# Shaping a minibinder around an exposed phenylalanine of HypA

A phenylalanine stands out from a helix of the hydrogenase maturation factor HypA from Methylobacter tundripaludum, with nonpolar neighbors and several glutamates nearby. A 63-residue minibinder lays two helices across this site. All structures and binding outcomes here come from computed models of the complex, not from measurements.

Target sequence: MHEMSLCESILQVLEQQAEAQQYSKVKTVWLEIGALASVETEALRFSFDVVMQGSLADHAQLEIIEVPGQAWCMPCSRNVVVQQLYDLCPHCGSHQLQVNSGDQMRIKELEVE

Starting binder: MSEKEEKIFEVALKYLERNKGDKEEYEEAIRIIRRLWRELFGDDEAVEEFMEELLRKVEERSQ

Predicted starting complex, target first:
């Protein structure tokens, strides 16, 4: 289970940051989501509302920023941008890609009170 | 029903009500809720009972 677990991890980070930065409410969370992270956006939004209910991020706005994946193309010997797993190299059409970024999620920015 | 299950039920109810006006969006919302409930509880029978009660409640509140 990844969307719920992701949101639970986000809440833990928000609570730790609230203590460290002395804020008591989160109004907006900007998340960068790698295109290759296998995260369904609407499931993530639903999970966010569930997990944050009654928390310092209750009713917070969730802004999702999709970040394209990057992969090394073996035939071209260069990094290329990919939007999904199993995309072809946009330069040569090869399937021989080694993903090296865009498969993770991170909190980019918070708006707090 | 547990506190966590009640939280999920209330959020799911609002989510479905928000999407009820568009058949494709409504069906997609149902799919998402069913998937997440199944992942949390793993019991197909319990998932169907949850979905049945949820959909009944949505219909009830639409009147």

That phenylalanine is the target's F46. Every swap is made in the binder, and each variant is compared with the parent, the best design so far.

## The acidic edge and the neighboring core

R35E reverses the charge of a second-helix arginine that forms salt bridges with the target's E3 and E40. The variant ranks far worse. The model cannot place it reliably, probably because a carboxylate repels the glutamates that arginine attracts.

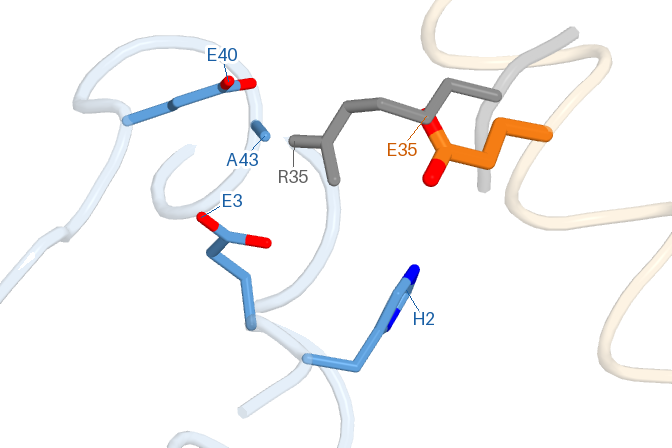
R35E near target H2, E3, E40 and A43, with the old side chain gray, the new one orange and target residues blue. The close-ups each come from a single predicted structure, whose polar contacts are dashed; the text counts only contacts that most of the models share.

E28L/R31Q changes two residues facing target E40: E28 brings a like charge close to it, while R31 forms a salt bridge. This is a poorer predicted binder. L28 only grazes target E42, and Q31 finds no lasting partner. Losing the bridge may outweigh any relief from repulsion.

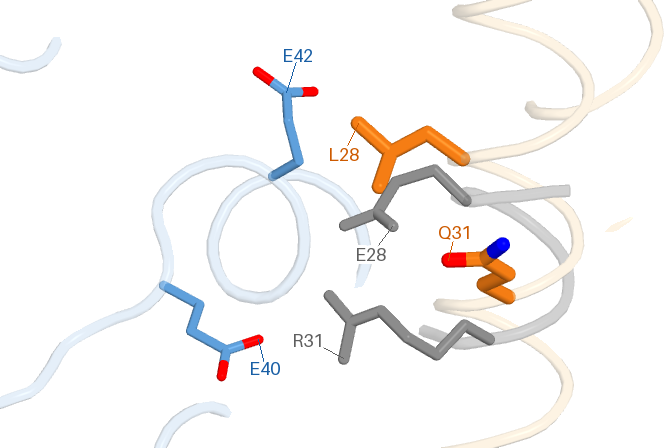
E28L/R31Q beside target E40 and E42.

A12P/L36I alters A12, which rests against target F46, and L36, which touches target M1 and F46. It ranks far worse, and no dependable binding position emerges. Proline could disrupt the first helix and branched isoleucine could fit badly, but their effects cannot be separated.

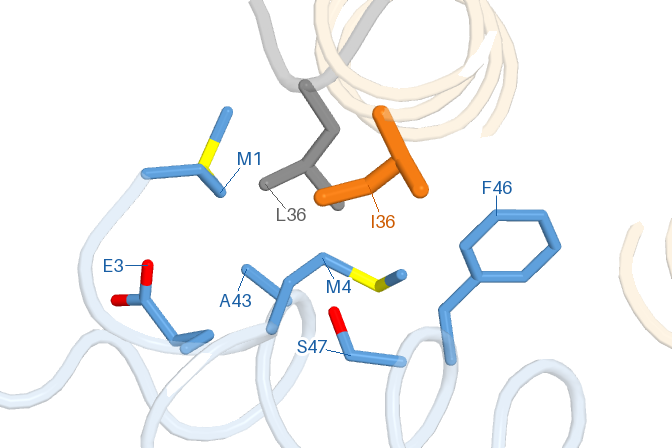
The L36I swap among target M1, M4, A43 and F46.

E28H/R31Y puts rings in place of the like charge and the salt bridge at target E40. Again the result is a poorer predicted binder. H28 hydrogen-bonds to E40, but Y31 scarcely reaches it, and the binder's Y15 loses its hydrogen bond to target E42. The new bond seems too little compensation.

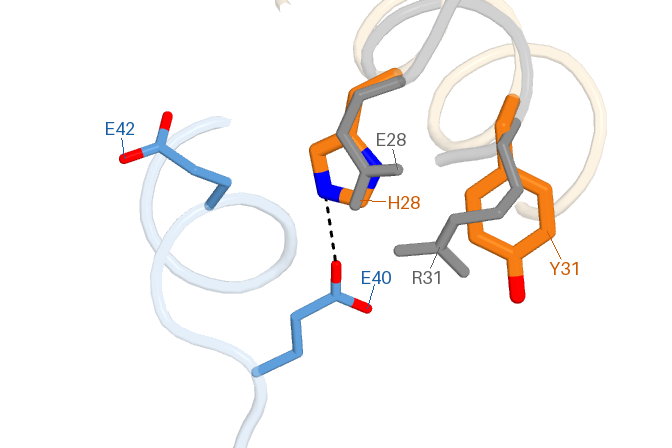
E28H/R31Y beside target E40 and E42.

L36A trims the leucine lying against target M1 and F46. This variant ranks better and becomes the parent. A36 touches target M4 and F46. The binder's I32, R35 and E39 gain contacts with target F46, E40 and H2, respectively, although Y15 loses its hydrogen bond to E42. A smaller side chain probably lets the second helix settle more snugly.

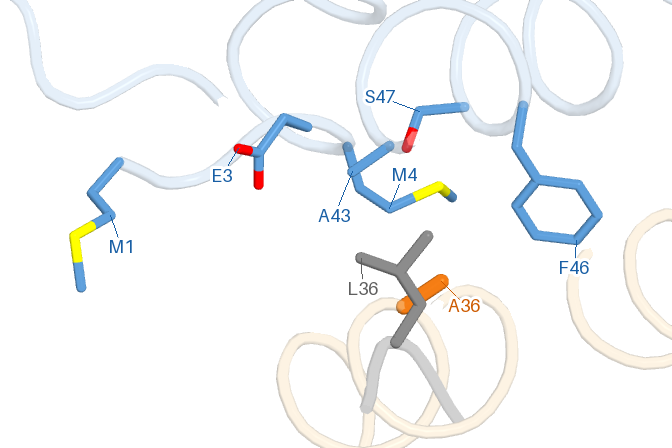
L36A among target M1, M4, A43 and F46.

## Along the hydrophobic patch

K7F replaces a first-helix lysine that hydrogen-bonds to the backbone of target Q53. The outcome is a far poorer predicted binder, with no well-defined placement. A phenyl ring cannot donate a hydrogen bond and may be too bulky beside this loop.

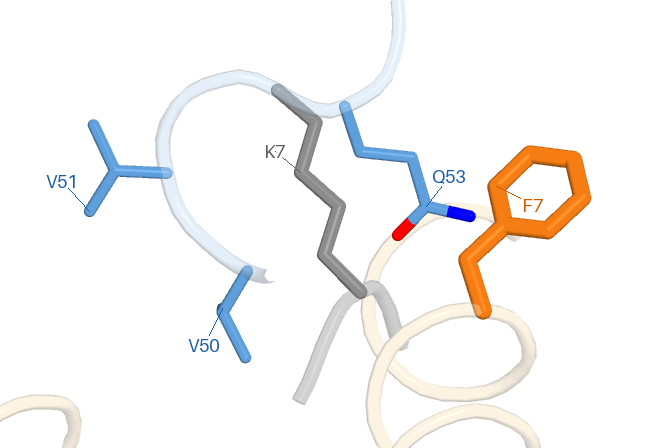
K7F near target V50, V51 and Q53.

I32N makes a polar residue of the isoleucine nestled against target E42, A43 and F46. It ranks far worse. The modelled complex becomes uncertain, plausibly because an amide sheds water at a cost and covers this nonpolar surface poorly.

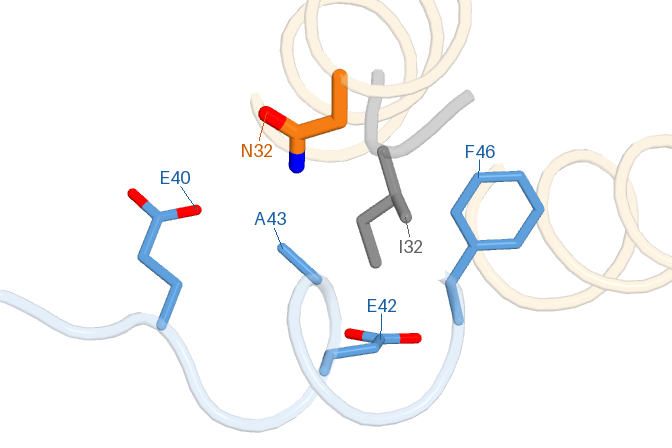
I32N facing target E40, E42, A43 and F46.

In I8K/E10R, the outgoing isoleucine touches target M4 and V50, while the glutamate just brushes Q53. Together the swaps give a better predicted binder, and both are carried forward. K8 still reaches V50, presumably through its hydrocarbon stem, and R10 has no consistent partner. The binder's W37 now meets F46 and V50, and its V11 trades F46 for Q53. The bonds from binder K4 to target E8 and from binder K7 to Q53 disappear. Added positive charge may suit this acidic target, but neither swap can be credited alone.

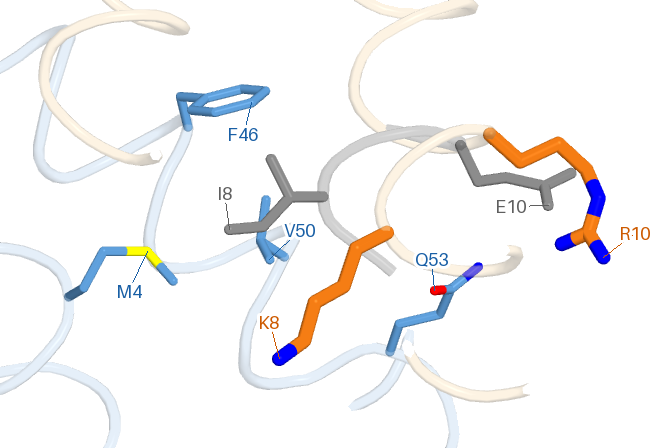
I8K/E10R near target M4, F46, V50 and Q53.

## The target's N-terminus and the second helix

E39D shortens a glutamate that lies against target H2 and M4 and hydrogen-bonds to the backbone of E3, M4 and S5, as well as to the S5 side chain. The variant ranks worse. Aspartate keeps the backbone bonds but misses the serine side chain, suggesting that reach matters. Both acids sit near the like charge of E3, yet suit the start of a helix, where backbone NH groups need partners.

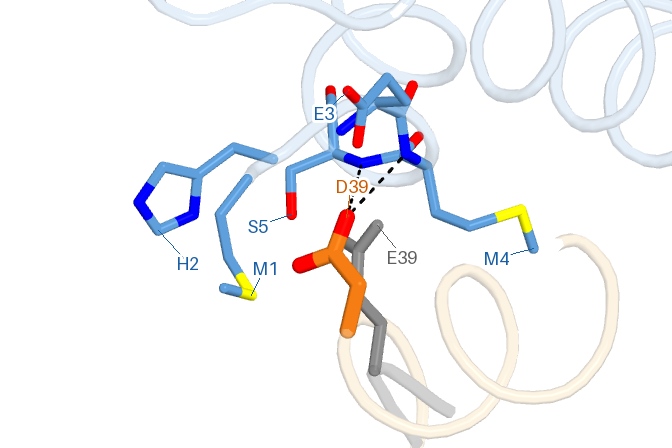
E39D against target residues M1 through S5.

R31V removes the arginine bridging to target E40, this time as a lone swap. It yields a poorer predicted binder. Valine makes no lasting target contact, and the binder's R35 also lets go of E40 while picking up M1. R31 therefore seems to hold E40 and help position its fellow arginine.

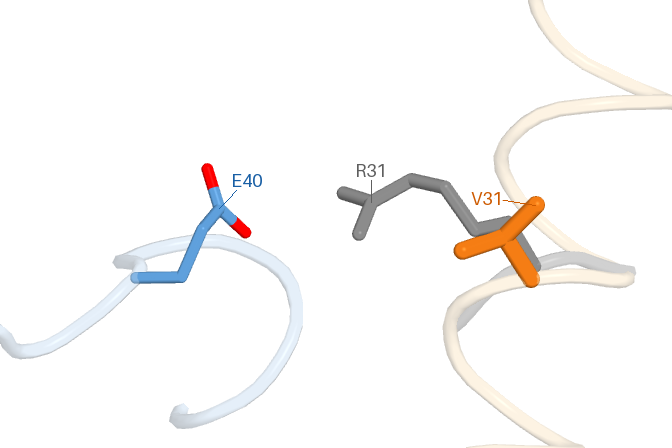
R31V beside target E40.

I32M/E39Q changes both the isoleucine against target E42, A43 and F46 and the glutamate bonded to the target's N-terminal backbone. The pair ranks far worse, leaving the binder without a trustworthy placement. Methionine is more flexible than isoleucine and glutamine lacks the charge, so either could be responsible.

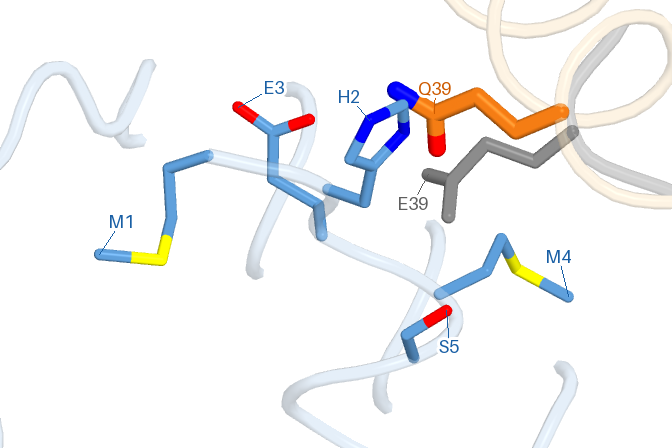
E39Q near target M1 through S5, with the variant laid onto the parent's pose.

I33Y/E39D enlarges an isoleucine touching target F46 and shortens that same N-terminal contact. This is a far poorer predicted binder, and its position is unresolved. E39D alone costs less, so tyrosine probably adds harm, perhaps by crowding F46.

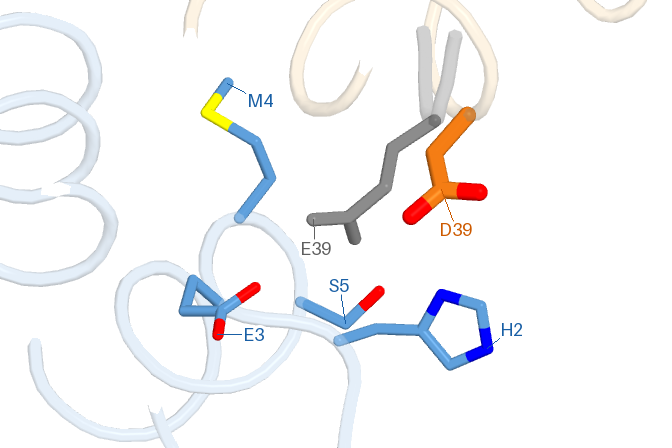
E39D near target H2 through S5, with the variant superimposed on the parent's pose.

## The rim and its inner neighbors

R10K exchanges an arginine that has no regular target contact for another positive residue. It ranks about the same, and the parent keeps R10. Lysine finds no partner either, which suggests that the shape of the charged group matters little here.

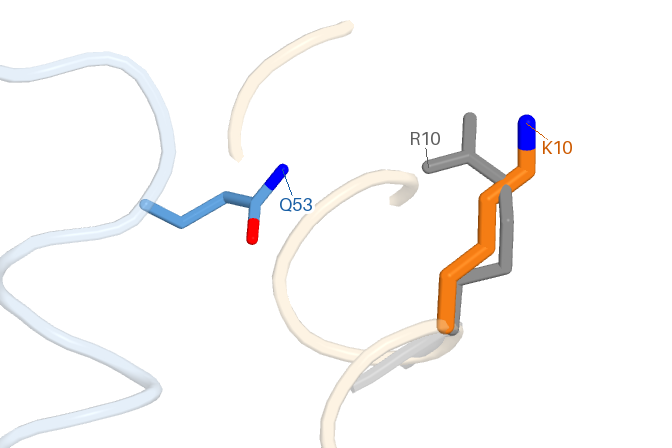
R10K near target Q53.

R18H/I32A replaces an arginine that skims target D49 and the isoleucine covering E42, A43 and F46. The variant ranks far worse, with no convincing binding arrangement. Alanine could leave a cavity, consistent with the other losses at position 32, although histidine may contribute.

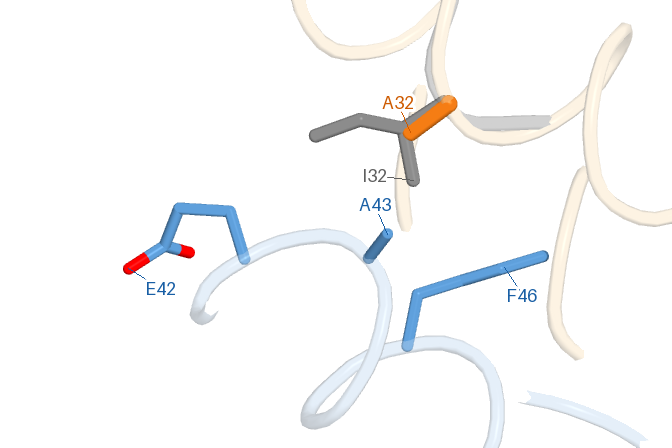
I32A facing target E42, A43 and F46, with the variant laid onto the parent's pose.

R34Y alters a second-helix arginine that makes no persistent contact with HypA. The result is a far poorer predicted binder. Tyrosine makes none either, so the contacts do not explain the drop.

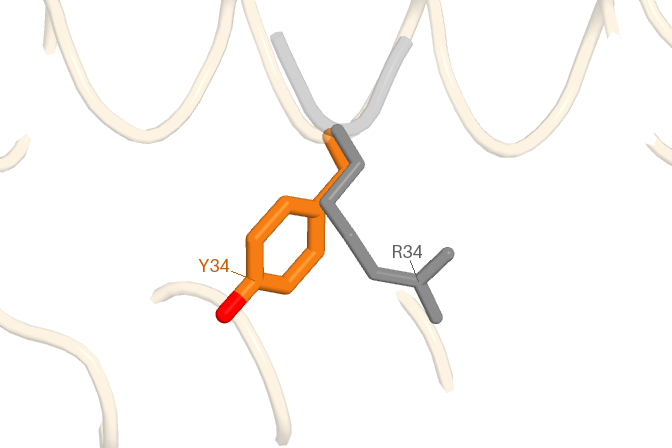
R34Y, with no target residue close enough to be drawn.

E39L puts a hydrocarbon where the glutamate bonds to target E3, M4 and S5. It ranks far worse, and the model finds no secure fit. Leucine accepts no hydrogen bonds, which likely leaves those backbone NH groups unsatisfied.

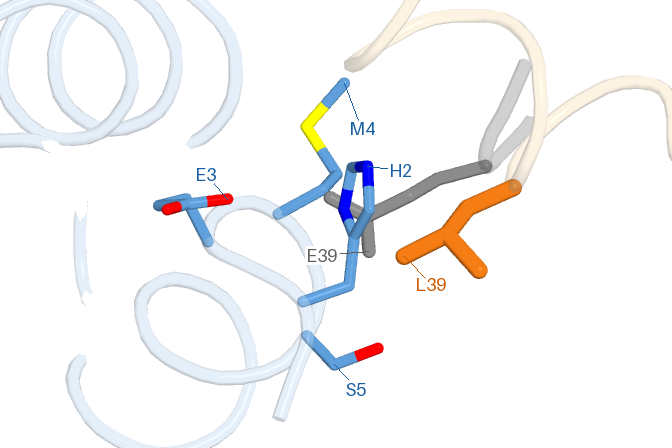
E39L against target H2, E3, M4 and S5.

## The first helix against F46 and V50

K8L replaces the lysine resting on target V50. This gives a better predicted binder and a new parent. Leucine touches both F46 and V50, and the bonds from binder K4 to target E8 and from binder K7 to Q53 return. The binder's W37 loses F46 and V50, and its V11 leaves Q53. Leucine probably fills this nonpolar spot better than a charged chain does.

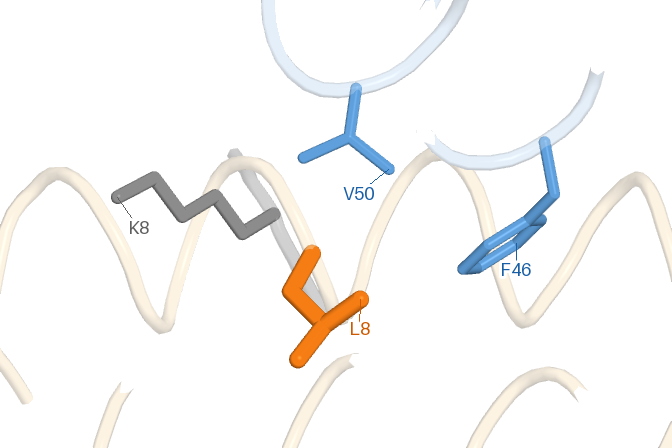
K8L against target F46 and V50.

L8Y/A12R enlarges that leucine, which lies on target F46 and V50, along with the alanine next to F46. The variant ranks far worse and cannot be positioned with confidence. Crowding is a likely cause, though either swap could produce it.

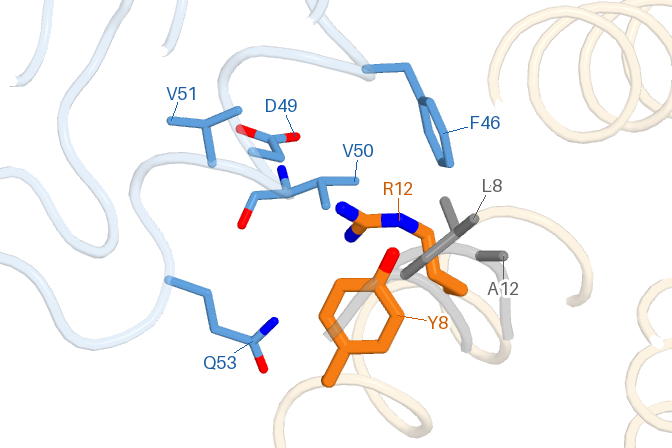
L8Y/A12R near target F46, D49, V50, V51 and Q53, with the variant laid onto the parent's pose.

## The assembled interface

The best design carries I8L/E10R/L36A and ranks far better than the start. Its interface is modelled with confidence, and here the binder's R10 hydrogen-bonds to target Q53.

Final binder: MSEKEEKLFRVALKYLERNKGDKEEYEEAIRIIRRAWRELFGDDEAVEEFMEELLRKVEERSQ

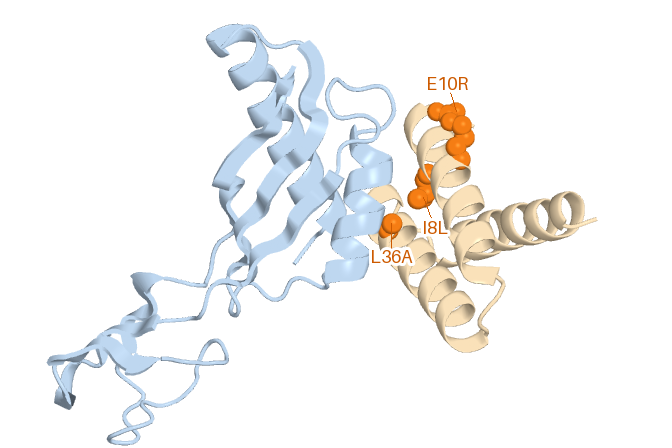
The whole final complex, with the target pale blue, the binder pale orange and side chains that differ from the start as orange spheres.

The predictions favor a close nonpolar fit around target F46 and V50, built from the binder's L8, V11, A12, Y15, I32, I33 and A36. Leucine suits position 8, isoleucine suits 32, and small alanine suits 36. Variants with a polar residue at 32, or added bulk at 12 or 33, fare badly, though the bulkier residues appear only in paired swaps.

Around that core, the models favor arginines at binder positions 31 and 35 facing target E40 and E3, lysine at 7 for the Q53 backbone, and a full-length glutamate at 39 for the target's N-terminus. Position 10 accepts either arginine or lysine. They argue against an acid at 35, a shorter or nonpolar side chain at 39, phenylalanine at 7 and, for reasons the contacts leave open, tyrosine at 34.